Interviewer: A cysteine sits amid the hydrophobic side chains of this site on YgaV, a putative HTH-type transcriptional regulator from Pseudomonadota. The binder is a 67-residue miniprotein.

The target sequence is MTSSCCAPAALPAAAIDTDDLAALCKAIGHPARLQLLRHLIKHGDCYFGSLADVLPLAASTISKHVSILKEAGLIEGSSDVQRVCYCVRPERLAQLKAMIGAL

The starting binder is SEENEVDWDNVSDEELIEALKQAKKILEENSPSEADEIYKELKEETKDSKLGKLFVELFKVLIELFS

Predicted structure:
């Protein structure tokens, strides 16, 4: 029904923050989280479905990985009954890539 | 599978940034297919090194983000 279940609202980052860059790398520097993030990036739109189809992990473990990526600002989504969707935040991903590029 | 995770709690920001700079340089100097081969070689060469595992993971992150 809706074309997008996730609403990007963040403004672009102003400057490179090495603490922020380090935290982002730590958030995605786990095989499961990198696989999840890569899947959402390649999907292109919000992913409507179970993350258990992406990661062969218990639901509680997947939830923990999702929370880590959300806290880093890299993904958005809801897992409640009415809105099960996940998508990457493109402005945050662009910010990460820009910081890496400026190194 | 259930391989060793990088121990990020014991990595300083300075160490991480320096490793990231080195990984970036290698990625810039090589094609995507060459980068994948380098990753496989580094993963095998550094499987017993904490600092090496850090570098390999960061290198993989860069490959996935920029490929």
């Amino acid at each position: 029904m809706t074309s997008s279940c996730c609403a990007p609202a963040a403004l672009p980052a102003a400057a490179i923050d090495t603490d922020d860059l380090a935290a982002l790398c730590k958030a995605i520097g786990h095989p499961a989280r990198l696989q999840l993030l890569r899947h959402l990036i390649k999907h292109g739109d919000c992913y409507f479905g179970s993350l258990a189809d992406v990661l062969p992990l218990a639901a509680s473990t997947i939830s923990k990985h999702v929370s880590i990526l959300k806290e880093a600002g890299l993904i958005e989504g809801s897992s409640d009954v009415q809105r099960v969707c996940y998508c990457v935040r493109p402005e945050r991903l662009a910010q990460l890539k820009a910081m890496i590029g400026a190194l | 599978s259930e391989e060793n995770e990088v121990d990020w709690d014991n990595v300083s920001d300075e160490e991480l940034i320096e490793a990231l700079k080195q990984a970036k340089k290698i990625l810039e100097e090589n094609s995507p297919s060459e980068a994948d081969e380098i990753y496989k070689e580094l993963k095998e060469e550094t499987k017993d090194s904490k600092l090496g595992k850090l570098f390999v993971e960061l290198f993989k992150v860069l490959i996935e983000l920029f490929s």

How does the binder meet that cysteine, C25?

Designer: Its first and third helices lie across C25 and the surrounding surface. All the structures and changes in binding here come from computation, with nothing measured. Mutations are always in the binder, and the residues they touch are the target's.

Interviewer: What does W8Y do?

Designer: W8, in a loop, rests against K26 and G29 and hydrogen-bonds to G29's backbone. The predicted effect is positive, and this variant becomes the running best. Y8 has no stable contact, but the binder shifts, bringing its L16 onto I28 and G29. The gain may come from that repositioning.

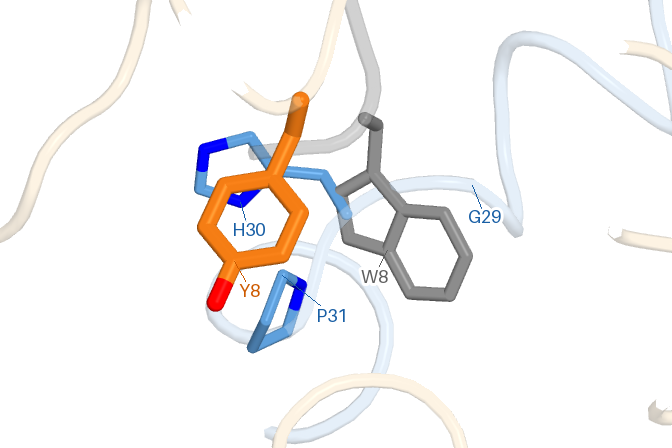
W8Y near target G29, H30 and P31, with the old binder overlaid on the new pose, the old side chain gray, the new orange and target residues blue. The close-ups each come from a single predicted structure, whose polar contacts are dashed; the text follows the consensus of the predictions, so the two can differ.

Interviewer: And D13N?

Designer: D13, in the first helix, only grazes C25. Predicted binding is essentially unchanged, so the running best stands. N13 settles against C25, but that contact and the loss of charge seem to matter little here.

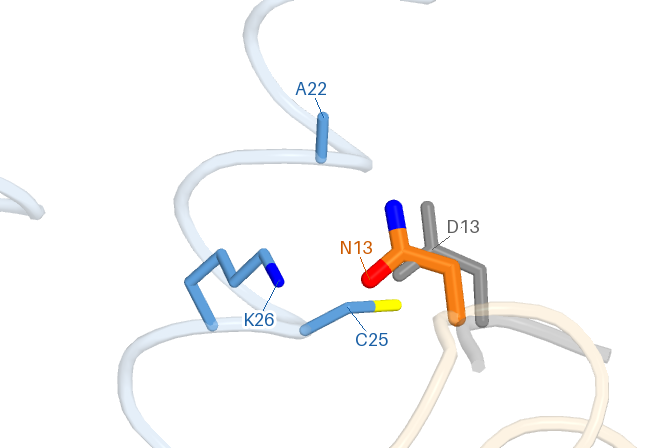
D13N beside target A22, C25 and K26.

Interviewer: What about L54N?

Designer: L54, in the third helix, covers G29, H30, P31 and L34. This variant is predicted to bind much more weakly and is dropped. N54 makes no lasting contact, probably because a polar amide is a poor substitute for leucine on this largely nonpolar patch.

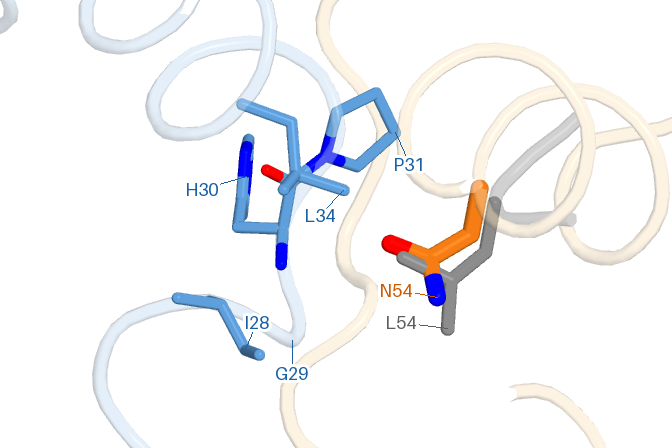
L54N with target I28, G29, H30, P31 and L34.

Interviewer: How does L16H/L20M/L54S fare?

Designer: L16 touches C25, I28 and G29, L20 touches I100 and L103, and L54 covers the patch just described. The combination is expected to hurt and is discarded. H16 trades I28 and G29 for K26, M20 adds C25, and S54 only skims its patch. Lost hydrophobic packing is plausible, though no single mutation can be blamed.

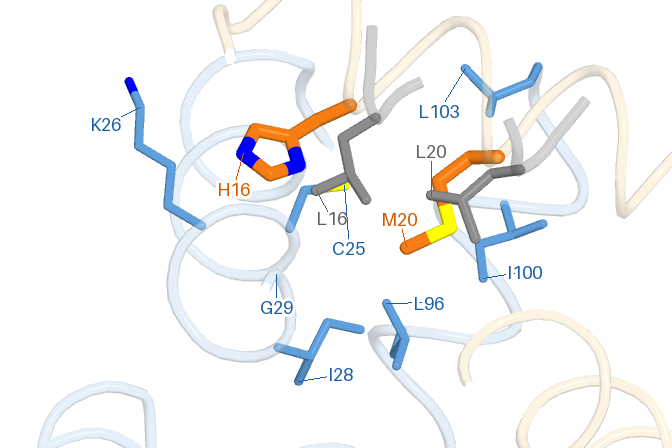
L16H and L20M among target C25, K26, I28, G29, I100 and L103.

Interviewer: What happens with K60R?

Designer: K60, in the third helix, leans on R38 despite their shared positive charge. The variant is a better predicted binder and takes over as the running best. R60 still lies against R38 and also approaches K42, another positive charge. Arginines can stack, but these contacts don't readily explain the gain.

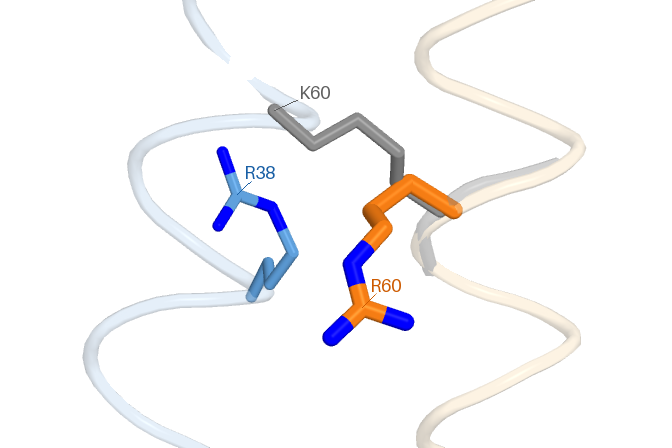
K60R next to target R38.

Interviewer: And Y8W/D13N/L16T?

Designer: In the running best, Y8 lies on H30 and P31, D13 on C25, and L16 on C25, I28 and G29. Together the mutations are expected to help, and all are carried forward. The binder shifts again. W8 packs against C25, K26 and G29 and hydrogen-bonds to G29's backbone. N13 hydrogen-bonds to D19 and touches A22, while T16 meets A22 and C25. The smaller threonine may make room for tryptophan, but the credit belongs to the set.

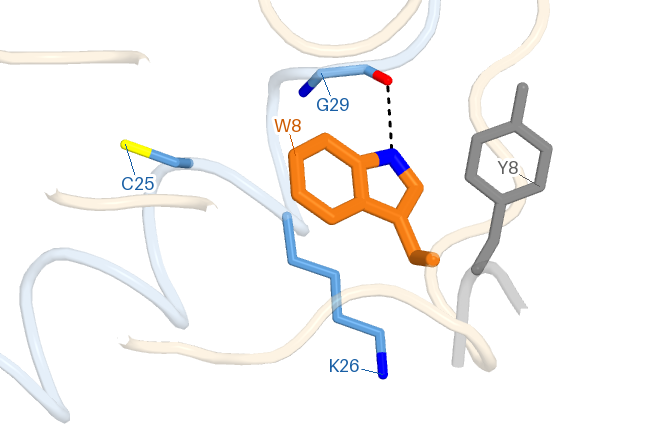
Y8W near target C25, K26 and G29, with the old binder overlaid on the new pose.

Interviewer: What does W8Y do in this setting?

Designer: W8 starts with that packing on C25, K26 and G29 and the backbone hydrogen bond. Here the predicted effect is negative, so tryptophan stays. Y8 keeps the bond, K26 and G29, but loses C25. The larger ring seems to fill this site better. Since the same mutation was favored earlier, the preference apparently depends on neighbors and pose.

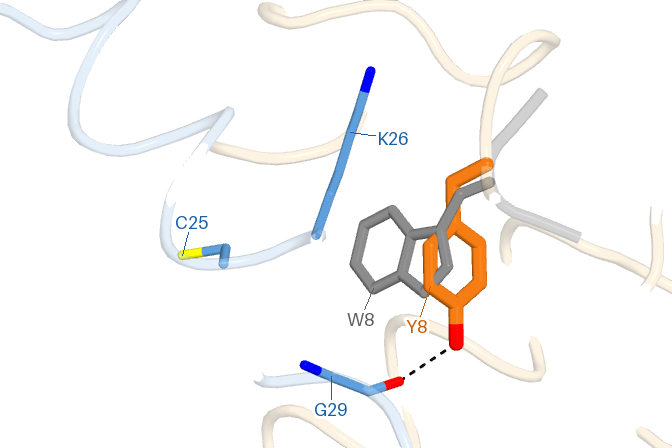
W8Y against target C25, K26 and G29.

Interviewer: What about E64H?

Designer: E64, in the third helix, touches L34 and holds R38 through a salt bridge and a backbone hydrogen bond. The variant is a poorer predicted binder and is set aside. H64 touches both residues and hydrogen-bonds to R38, but a mostly neutral histidine probably cannot replace the charge pairing.

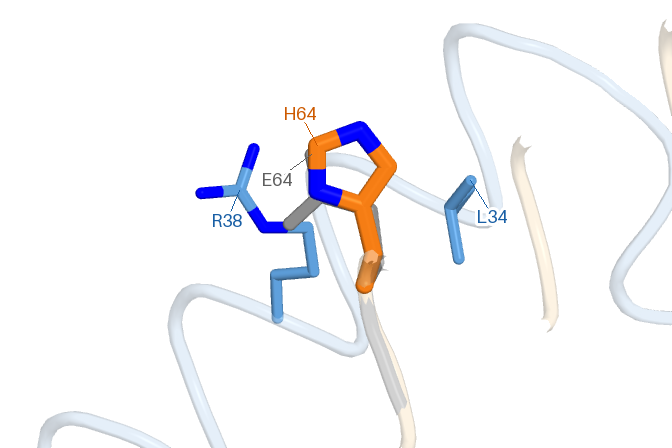
E64H with target L34 and R38.

Interviewer: And K43R?

Designer: K43, in the second helix, has no regular contact with the target. The predicted effect is neutral, leaving the running best in place. R43 makes no contact either, and the charge is preserved, which likely explains the indifference.

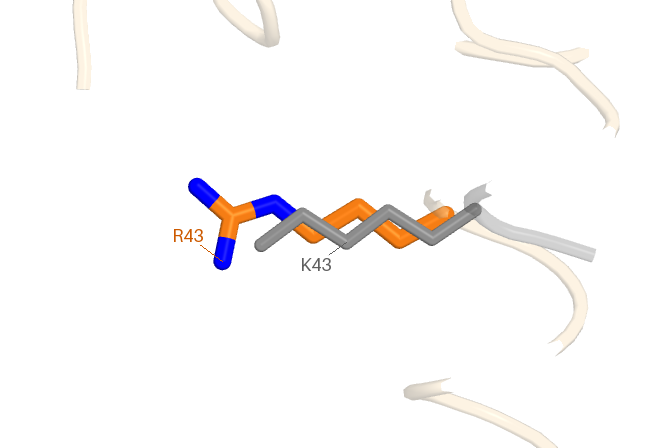
K43R, with no target residue close enough to draw.

Interviewer: How does D36E/L54I/V61A turn out?

Designer: D36, in the second helix, is off the interface, as is L54 in the current pose. V61 sits on I28 and L34. Weaker binding is predicted, so none is kept. E36 and I54 remain out of contact, and A61 touches the same residues as valine. Alanine may fill that hydrophobic spot less well, though the other mutations could affect the binder's fold.

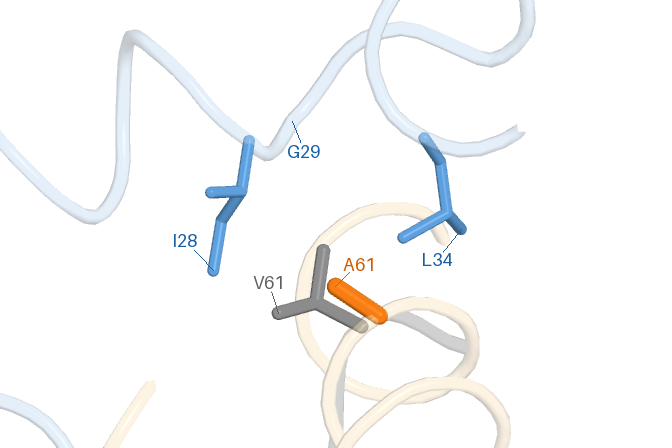
V61A by target I28, G29 and L34.

Interviewer: What comes of E57P?

Designer: E57, in the third helix, lies against G29. The mutation is expected to hurt and is not adopted. P57 still touches G29, but the binder's W8 and T16 both lose C25. Proline lacks the backbone hydrogen a helix needs, so it may distort this stretch.

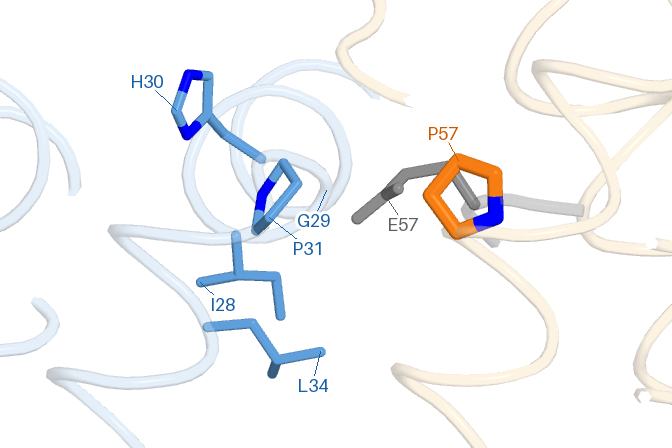
E57P near target I28, G29, H30, P31 and L34.

Interviewer: And W8R?

Designer: W8 spans C25, K26 and G29, with its hydrogen bond to G29. The predicted effect is strongly negative, and the running best holds. R8 loses all of that and merely brushes H30 and P31. A flexible, charged chain probably cannot reproduce the ring's broad packing.

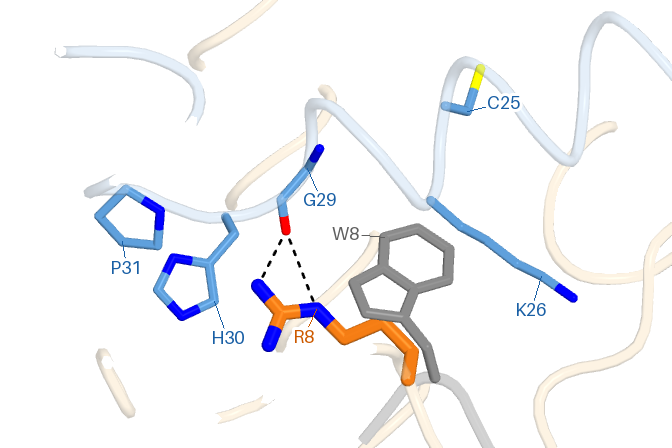
W8R with target C25, K26, G29, H30 and P31.

Interviewer: What about L20V?

Designer: L20, in the first helix, nestles against L21, C25 and L103. This variant is a far poorer predicted binder, so leucine remains. V20 keeps C25 and L103 and picks up I100, but loses L21, while the binder's W8 slips off C25. Valine is shorter and less suited to helices, and either could contribute.

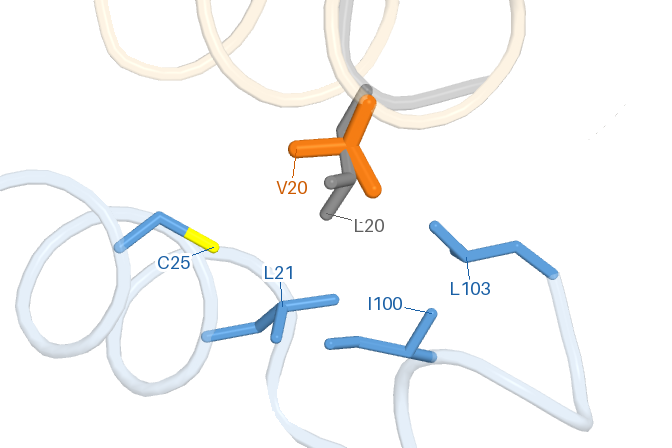
L20V among target L21, C25, I100 and L103.

Interviewer: How does W8E compare?

Designer: It replaces the same ring on C25, K26 and G29. Predicted binding is much weaker, and the variant is dropped. E8 finds no steady partner, even with the target's positive K26 available. With both charges faring badly, aromatic packing is probably what counts here.

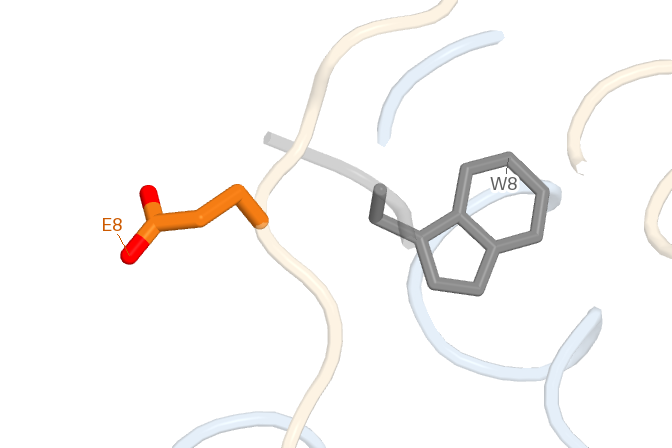
W8E, with the old binder overlaid on the new pose and no target residue close enough to draw.

Interviewer: And K24E?

Designer: K24, in the first helix, packs on I100 and G101 and hydrogen-bonds to the backbones of I100, G101 and L103. The swap is expected to hurt, so lysine stays. E24 retains only the packing on I100. Carbonyl oxygens exposed at the end of the target's helix likely welcome a positive hydrogen-bond donor, a role glutamate cannot fill.

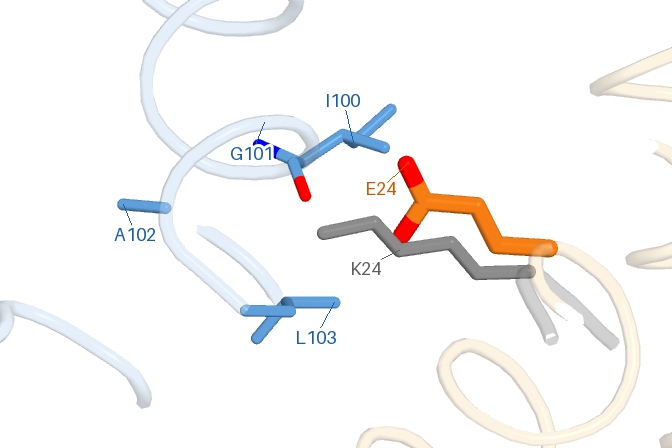
K24E beside target I100, G101, A102 and L103.

Interviewer: What does L58M do?

Designer: L58, in the third helix, touches C25. The prediction shows no real change, and the running best is retained. M58 touches C25 too, suggesting that a similarly sized hydrophobic side chain serves about as well.

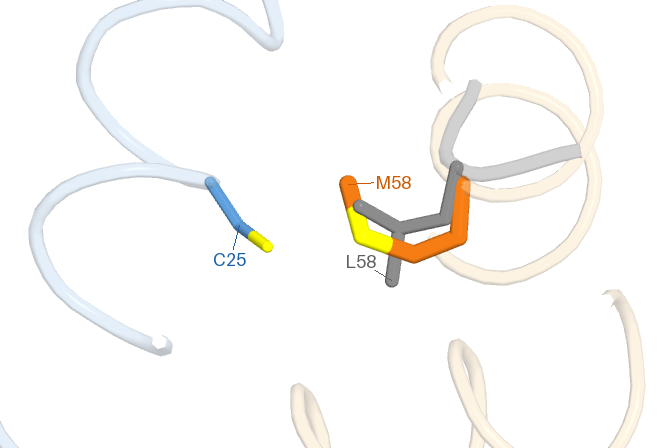
L58M against target C25.

Interviewer: And N13Q/F66V/S67E?

Designer: N13 hydrogen-bonds to D19 and touches A22. At the binder's tail, F66 lies on K97 and I100, and S67 hydrogen-bonds to R38. The predicted effect is heavily negative, and the set is rejected. Q13 keeps its partners, whereas V66 and E67 both disengage and the binder's L65 loses L96 and K97. That points toward the tail, without separating the mutations.

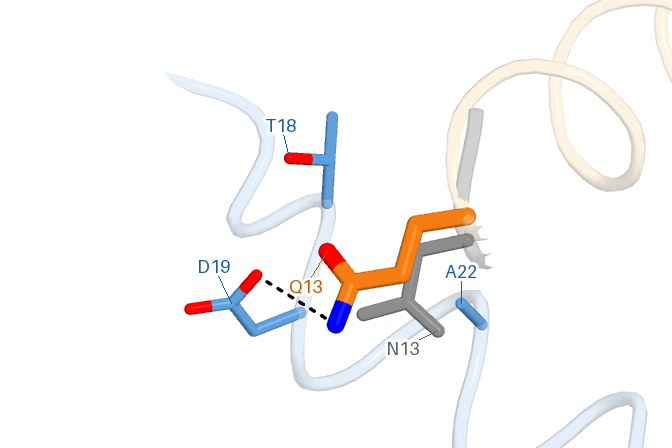
N13Q with target T18, D19 and A22.

Interviewer: What about N13T?

Designer: N13 again starts with its bond to D19 and its contact with A22. Predicted binding stays about level, so asparagine is kept. T13 preserves both and adds T18, while the binder's I17 loses A22. Either small polar residue seems adequate.

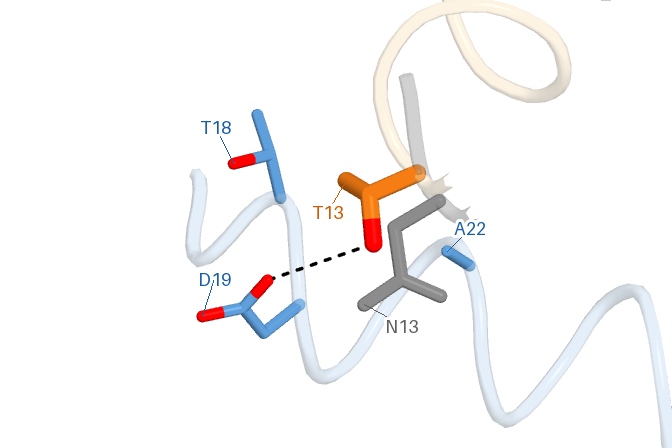
N13T with target T18, D19 and A22.

Interviewer: Which design is best overall?

Designer: The one carrying D13N/L16T/K60R, with W8 restored. It is predicted to bind far more tightly than the start, and its modelled interface is a confident one.

Its sequence is SEENEVDWDNVSNEETIEALKQAKKILEENSPSEADEIYKELKEETKDSKLGKLFVELFRVLIELFS

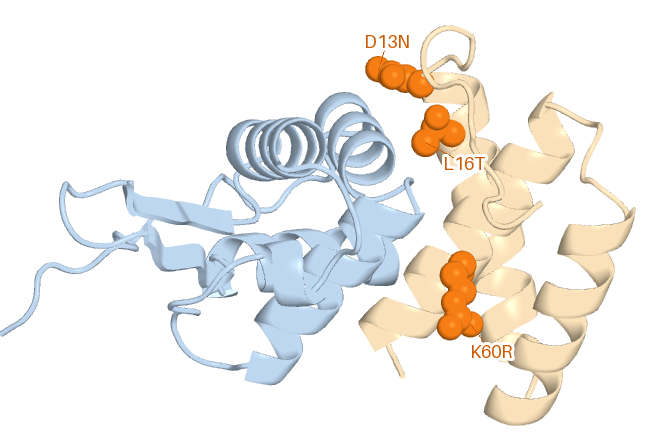
The final complex, with the target pale blue, the binder pale orange and side chains that differ from the start as orange spheres.

Interviewer: So what does this target want from a binder?

Designer: The predictions favor hydrophobic cover around the target's C25, with polar partners at the edges. In the final pose, that means tryptophan at binder position 8 over C25, K26 and G29, leucine at 20 reaching L21 and L103, and leucine or methionine at 58. V61 and F66 cover the target's I28, L34 and I100, though they were changed only alongside other positions.

At the edges, the predictions favor lysine at 24 for the target's terminal backbone, glutamate at 64 for R38, and asparagine or threonine at 13 for D19. Threonine at 16 is supported only as part of a set, and arginine at 60 is favored without a clear reason.

They argue against a charge at 8, valine at 20, glutamate at 24, histidine at 64, proline at 57, and polar residues at 54 when it faces the target. Preferences can move with the pose, so each mutation needs judging in the design that will carry it.